# Mutating an antibody Fv against a nuclear transport factor 2 family protein

The target is a nuclear transport factor 2 family protein from Aurantimonas sp. CSK15Z-1, possibly a single domain of it.

Target (residues unprefixed): MSDIEFAVRRFVEAFNASDWSGLAGLLAEDVAYDPAGGERLIGRQAVHEHLALQARKGRRTLEDLAVFRTEDAPRAALECTLRLDAAPDGARTRRAAALFFDIDDGWISRITAYERPAG

Starting Fv (heavy chain H: and light chain L:, each numbered sequentially): VH: QVQLQESGAELVRPGASVKLSCKASGYTFTDYNINWVKQRPGQGLEWIGNIFPGSGDTNYNQKFKDKATLTVDKSSNTAYIQLSSPTSEDSAVYYCTRQNKYENYWGQGTTLTVSA VL: DIQLTQSPALMSASPGEKVTMTCSASSSVNAVYWYQQKPRSSPKPWIYLTSNLQSGVPARFSGSGSGTSYSLTISSMEAEDAATYYCQQANSKPKTFGGGTKLELK

A model of the two together, with the target as the first chain:
Amino acid sequence: MSDIEFAVRRFVEAFNASDWSGLAGLLAEDVAYDPAGGERLIGRQAVHEHLALQARKGRRTLEDLAVFRTEDAPRAALECTLRLDAAPDGARTRRAAALFFDIDDGWISRITAYERPAG
Amino acid sequence: QVQLQESGAELVRPGASVKLSCKASGYTFTDYNINWVKQRPGQGLEWIGNIFPGSGDTNYNQKFKDKATLTVDKSSNTAYIQLSSPTSEDSAVYYCTRQNKYENYWGQGTTLTVSA
Amino acid sequence: DIQLTQSPALMSASPGEKVTMTCSASSSVNAVYWYQQKPRSSPKPWIYLTSNLQSGVPARFSGSGSGTSYSLTISSMEAEDAATYYCQQANSKPKTFGGGTKLELK
Repeated sequence: MSDIEFAVRRFVEAFNASDWSGLAGLLAEDVAYDPAGGERLIGRQAVHEHLALQARKGRRTLEDLAVFRTEDAPRAALECTLRLDAAPDGARTRRAAALFFDIDDGWISRITAYERPAG
Repeated sequence: QVQLQESGAELVRPGASVKLSCKASGYTFTDYNINWVKQRPGQGLEWIGNIFPGSGDTNYNQKFKDKATLTVDKSSNTAYIQLSSPTSEDSAVYYCTRQNKYENYWGQGTTLTVSA
Repeated sequence: DIQLTQSPALMSASPGEKVTMTCSASSSVNAVYWYQQKPRSSPKPWIYLTSNLQSGVPARFSGSGSGTSYSLTISSMEAEDAATYYCQQANSKPKTFGGGTKLELK
């Protein structure tokens, strides 16, 4: 298994376990994160804080996973369904989503997230 | 079984460009960065930069950006470092390495001597 | 750039003594790597991801630390352990090395 596929698998596992400290441990120190909405975040701590803050709005889960990688670059894409179980009443939504990853030396150095807009 | 075989020692005059090589074997060359590291006699270690052979993408330590050029030849599984306008400050052992989060392989080093 | 400061720069130990050397980072890192280097030899990867021994490294070696403070420990010095030890961070670019700790047999 390549560094690229391994890093994406570990990211999904940490994300779905709400293990924000474990997820931060997968990131390069100067990771760039472009969330589906809002401005780019720079740095491991900023991404950690952002994901923890998002978790207070409800549990987010990545499902229906399809992983794509390029042959000649350390990049991968994850096509998935993003499930949100909103707090406190548990209203569930599902949206098509894609995450694009740059992997550098086994560390995640860039994440770009896209979500299909609510209808 | 991963091996990085570096080229032999070089003696050059100041200003004469030099190109050192690192032949990789035992793994898929295009899947892992190759790093270059400099060690001057009796000194510590300096990371020069790396290159991802699959894409040719490079990262340079700013200190070496105008000194070193990293390239690869995918057909021969060989990485290169070219040093421009060498001075005595460039006399050192140059290592190629395959280092990521989990794995770390080093070549034997190439000694470069720049003499007047 | 993340600067790594190793202490002490030079130390000696008698056979059987416990040895501890440190690596201090100017800002937080995820992990450090350690190398052993003997004269006229290339650096040898020794410890990866702070605490994992490379294959063939004697069990008397250990690594620990987090954040900005890391250490390498030899539980009982042996003559063959005399060498220079370097720490490295490889999570942030440029990758950087400490200045080394030279360990001599007393």

All structures and binding outcomes here are predictions, with no measured affinities behind them.

## Step 1: H:Ser55Arg + L:Lys93His

This pair is predicted to bind much more weakly than the starting design, the first baseline. H:Ser55 in CDR-H2 makes a backbone hydrogen bond with Asp72, and L:Lys93 in CDR-L3 forms a salt bridge with Asp104. Mostly neutral histidine is probably a poor substitute for that charge, but the variant cannot be placed reliably, so the cause stays open.

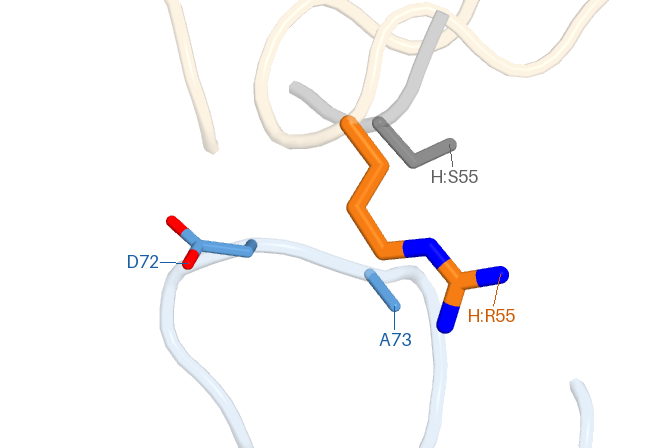
H:Ser55Arg near Asp72 and Ala73, with the old side chain gray, the new one orange and target residues blue. Each close-up shows one of several predicted models, with close polar atoms joined by dashes; the text counts only contacts that most of the models share.

## Step 2: H:Ile34Met + H:Lys101Ser

Predicted binding is much weaker, with no dependable docked structure. H:Ile34 has no lasting target contact, whereas H:Lys101 in CDR-H3 lies against Gly106 and Trp107 and bonds backbone to backbone with Asp105. Serine may be too short for that packing.

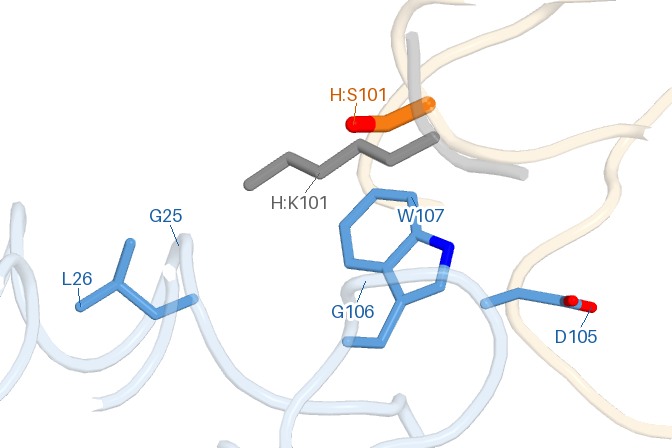
H:Lys101Ser, overlaid on the earlier design's pose, near Asp105, Gly106 and Trp107.

## Step 3: H:Gly54Leu + H:Asn100Ile + H:Tyr102Phe

Together these are predicted to bind more weakly. H:Leu54 rests on Asp72, which glycine only grazes, but H:Ile100 cannot keep asparagine's hydrogen bond to Asp3, and H:Phe102 leaves Phe6. The H:Asp31 salt bridge with Arg69 and the H:Ser55 bond to Asp72 also disappear, suggesting a poor trade of polar contacts for hydrophobic bulk.

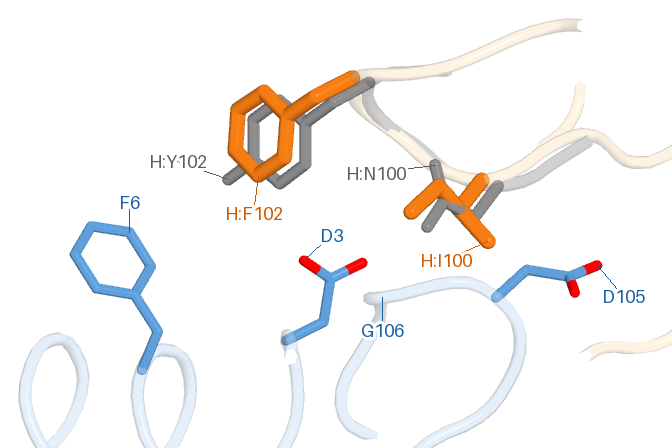
H:Asn100Ile + H:Tyr102Phe with Asp3, Phe6 and Asp105.

## Step 4: H:Gly54Tyr + L:Tyr33Gly

The model predicts much weaker binding and finds no convincing placement. The original residues only brush the target, H:Gly54 at Asp72 and L:Tyr33 at Trp107, so direct contacts do not explain the drop.

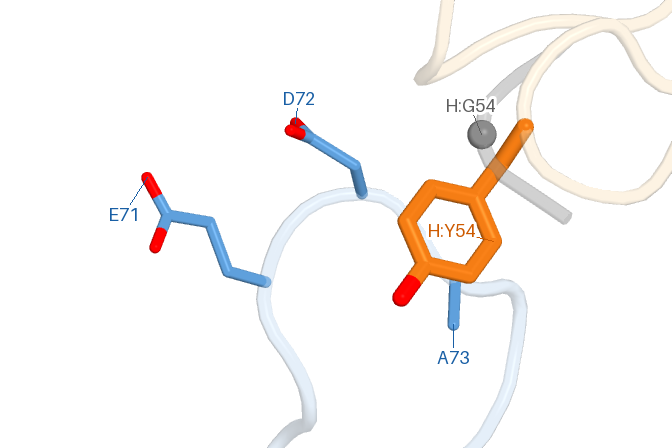
H:Gly54Tyr beside Glu71, Asp72 and Ala73.

## Step 5: H:Asn100Leu + H:Tyr102Ile

This CDR-H3 variant is predicted to bind more weakly. H:Leu100 still sits against Asp3 and Asp105 but cannot hydrogen-bond to Asp3, and H:Ile102 loses Phe6. H:Lys101 gives up its backbone bond too. New hydrogen bonds from H:Asn35 and H:Asn50 to the Asp104–Asp105 pair apparently do not compensate.

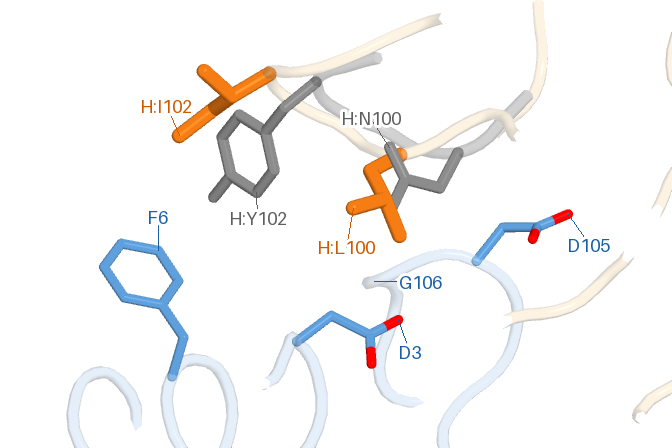
H:Asn100Leu + H:Tyr102Ile with Asp3, Phe6 and Asp105.

## Step 6: H:Lys101Arg + L:Asn91Ser

With these mutations the Fv is predicted to bind more tightly, and it becomes the baseline. H:Arg101 keeps lysine's contacts and reaches further, touching Leu26 and hydrogen-bonding to the Gly25 backbone, despite the like charge of Arg10 nearby. L:Ser91 gives up asparagine's contacts with Ala28 and Arg44 but makes two hydrogen bonds with Glu29 and stays against Trp107. L:Ser28 picks up Arg44. Either mutation could account for the gain.

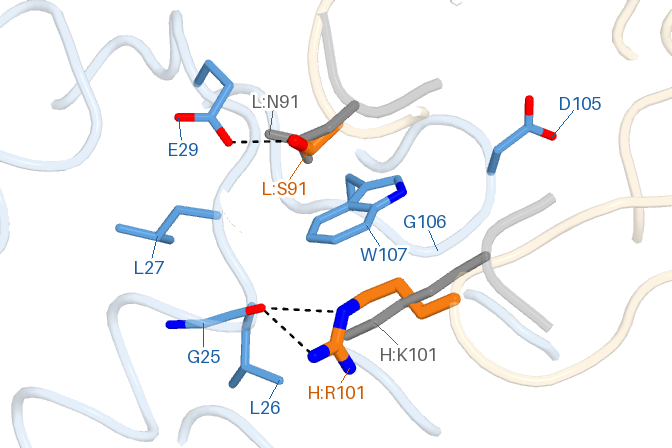
H:Lys101Arg + L:Asn91Ser among Gly25, Leu26, Glu29 and Trp107.

## Step 7: H:Arg101Thr + L:Ser91Asn

Binding is predicted to be much weaker, and the complex is too uncertain to read. L:Asn91 is compatible with docking in the starting design, so suspicion falls on H:Thr101. Like serine in step 2, it probably cannot reach along Trp107.

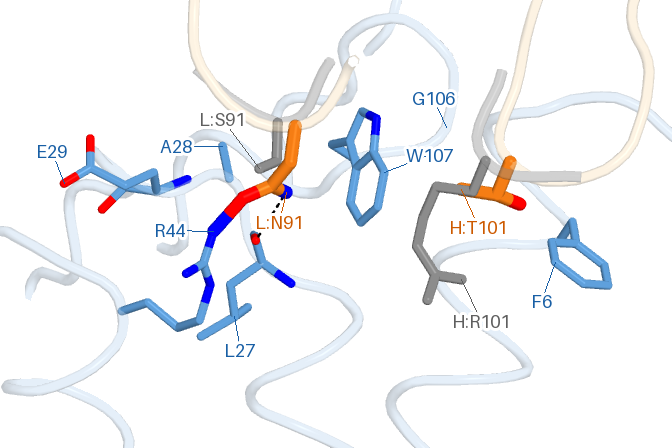
H:Arg101Thr + L:Ser91Asn near Glu29, Arg44 and Trp107.

## Step 8: H:Asp31Leu + H:Arg101Trp + L:Ala90Phe

The triple mutant is predicted to bind much more weakly. H:Leu31 exchanges the Arg69 salt bridge for contact with Glu71. H:Trp101 still covers Leu26, Gly106 and Trp107 but loses the hydrogen bonds to Gly25 and Asp105. L:Phe90 adds packing on Asp105 and Trp107, while neighboring L:Ser91 loses a bond to Glu29. Extra bulk again seems not to repay lost polar contacts.

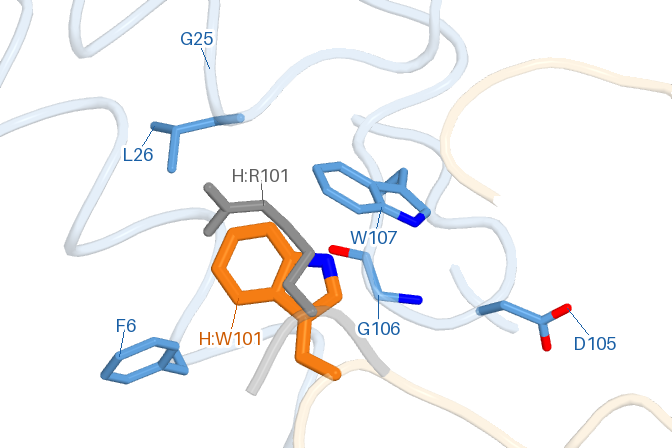
H:Arg101Trp with Gly25, Leu26, Asp105 and Trp107.

## Step 9: H:Asn50His + L:Ser91Leu

Much weaker binding is predicted for this combination. H:Asn50 hydrogen-bonds to both Asp104 and Asp105, which histidine hardly reaches. L:Leu91 lies against Arg44 and Trp107, abandoning serine's bonds with Glu29. Two acidic sites thus lose partners, which plausibly explains the result.

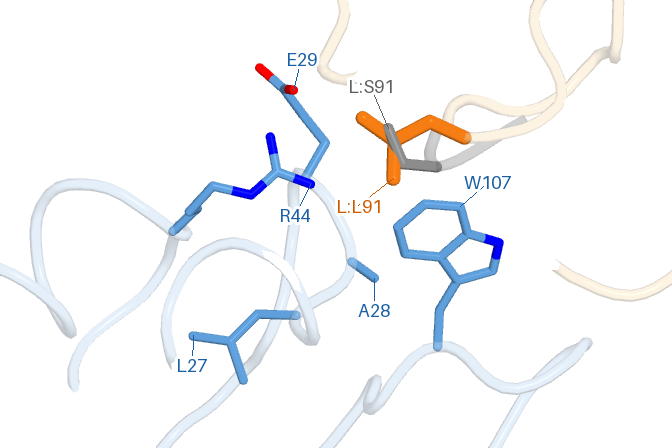
L:Ser91Leu near Glu29, Arg44 and Trp107.

## Step 10: H:Tyr32His + L:Ala31Pro

This variant is predicted to bind more tightly and takes over as the baseline. In CDR-H1, H:His32 keeps tyrosine's packing on Asp3 and adds a hydrogen bond to it. In CDR-L1, L:Pro31 settles against Trp107, where alanine has no steady contact, and L:Asn30 replaces L:Ser28 in bonding to Arg44. Both new side chains suit their partners, though their contributions cannot be separated.

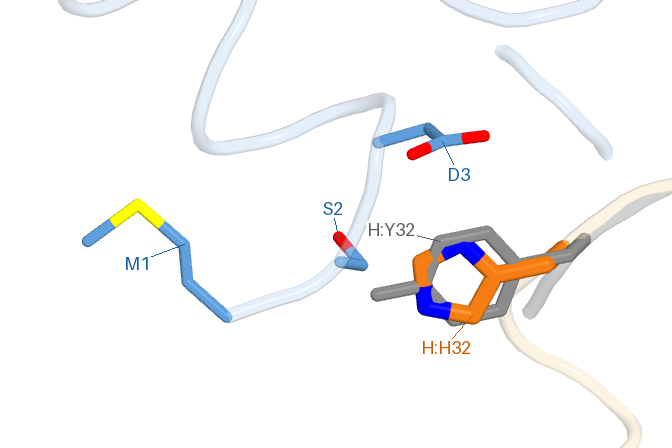
H:Tyr32His beside Met1, Ser2 and Asp3.

## Step 11: H:Tyr102Phe + L:Ser92Thr

Though conservative, these mutations are predicted to make the Fv bind more weakly. H:Phe102 retains the contact with Phe6. L:Thr92, however, draws away from Glu29, and L:Ser91 loses its packing and a hydrogen bond there. The added methyl may disturb CDR-L3, although the missing tyrosine hydroxyl could also matter.

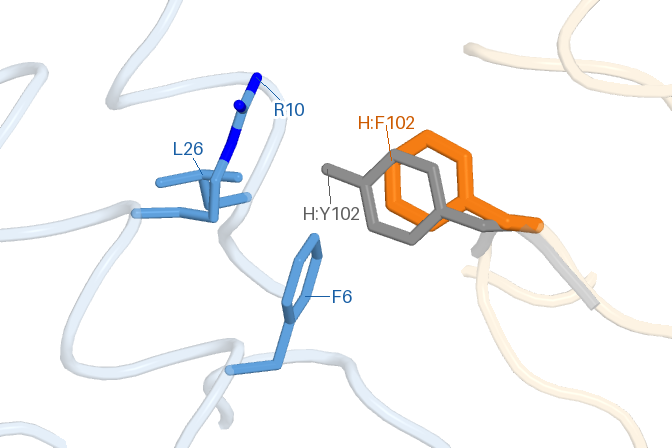
H:Tyr102Phe with Phe6, Arg10 and Leu26.

## Step 12: H:Gly54Tyr + L:Tyr33Ser

Predicted binding falls far below the baseline, without a trustworthy docking. As in step 4, the replaced residues only skim the target. Tyrosine may crowd the Glu71–Asp72 loop, or L:Tyr33 may support the binder's own loops, but both steps change both positions and cannot distinguish these explanations.

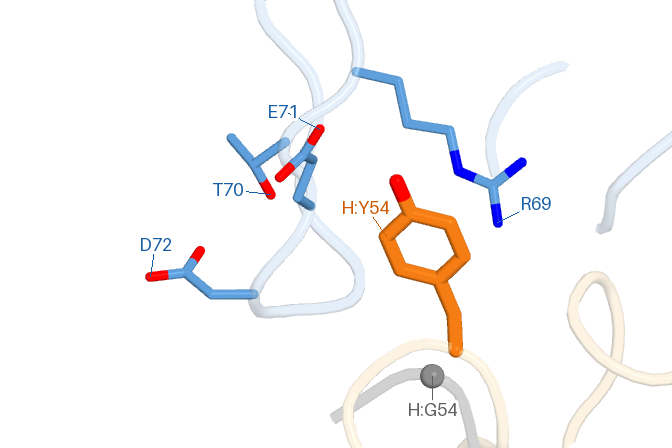
H:Gly54Tyr beside Arg69, Glu71 and Asp72.

## Step 13: H:Phe52Tyr + H:Asp57Gln + H:Tyr102Glu

These three give a design predicted to bind more tightly, and all carry forward. H:Tyr52 preserves the ring's packing on Ile4, Ala73 and Pro74 while adding hydrogen bonds to Arg69 and the Glu71 backbone. H:Gln57 rests on Pro74, which aspartate scarcely reaches. H:Glu102 stays against Phe6 and forms a salt bridge with Arg10, possibly easing that residue's repulsion of H:Arg101. The gain belongs to the set as a whole.

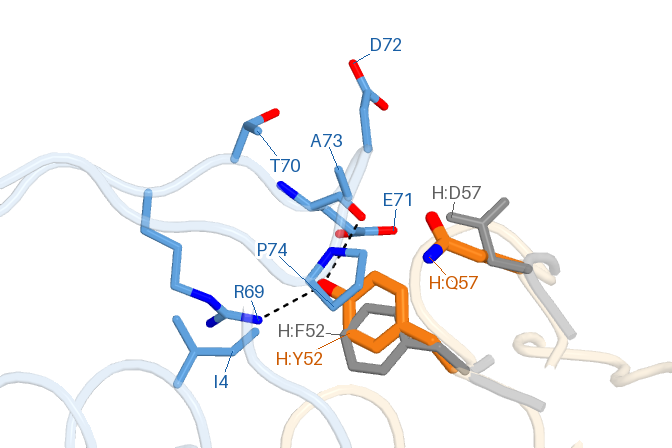
H:Phe52Tyr + H:Asp57Gln with Ile4, Arg69, Glu71 and Pro74.

## Step 14: H:Asn50Lys + L:Lys95Arg

The resulting Fv is predicted to bind much more weakly. H:Lys50 turns asparagine's hydrogen bonds into salt bridges with Asp104 and Asp105, and L:Arg95 keeps the Asp105 bridge but loses lysine's packing. Elsewhere, H:Asn35 releases Asp105, H:Asp31 loses its backbone bond with Asp3, and H:Tyr52 leaves Ile4. Longer cations may overcrowd a site already served by two lysines.

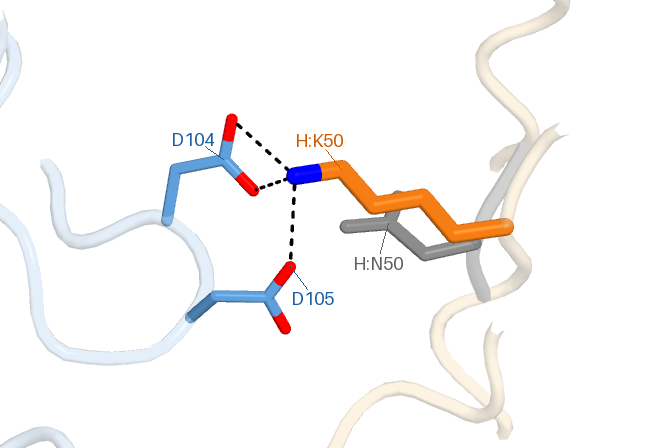
H:Asn50Lys with Asp104 and Asp105.

## What the predictions favor

The best design is the baseline from step 13, carrying H:Tyr32His + H:Phe52Tyr + H:Asp57Gln + H:Lys101Arg + H:Tyr102Glu + L:Ala31Pro + L:Asn91Ser. It is predicted to bind much more tightly than the start, with a confidently modelled interface.

Final sequence: VH: QVQLQESGAELVRPGASVKLSCKASGYTFTDHNINWVKQRPGQGLEWIGNIYPGSGQTNYNQKFKDKATLTVDKSSNTAYIQLSSPTSEDSAVYYCTRQNREENYWGQGTTLTVSA VL: DIQLTQSPALMSASPGEKVTMTCSASSSVNPVYWYQQKPRSSPKPWIYLTSNLQSGVPARFSGSGSGTSYSLTISSMEAEDAATYYCQQASSKPKTFGGGTKLELK

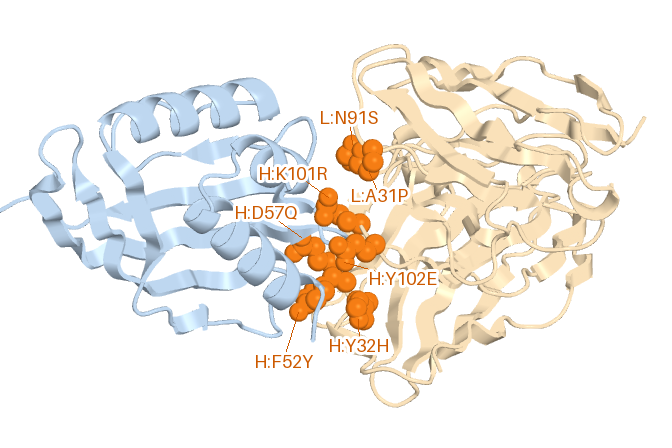
The final complex, with the target pale blue, the binder pale orange and side chains that differ from the start as orange spheres.

The predictions favor a largely polar binding surface. Asp104 and Asp105 take hydrogen bonds from H:Asn33, H:Asn35, H:Asn50 and H:Asn59, with salt bridges from L:Lys93 and L:Lys95. Asp3 suits hydrogen-bonding side chains at H:32 and H:100, and Glu29 suits small serines at L:91 and L:92.

Around Trp107, the favored partners are a long, basic residue at H:101 and a compact proline at L:31. The loop from Arg69 to Pro74 accommodates an aromatic ring with a hydroxyl at H:52 and glutamine at H:57, while an acid at H:102 serves both Phe6 and Arg10.

The predictions disfavor short residues at H:101, hydrophobic replacements for hydrogen-bonding side chains, larger cations crowded around Asp104 and Asp105, and enlarging H:Gly54 while shrinking L:Tyr33. Because every step combines mutations, these preferences remain inferences. The variants with tighter predicted binding keep most existing packing and add polar contacts to it.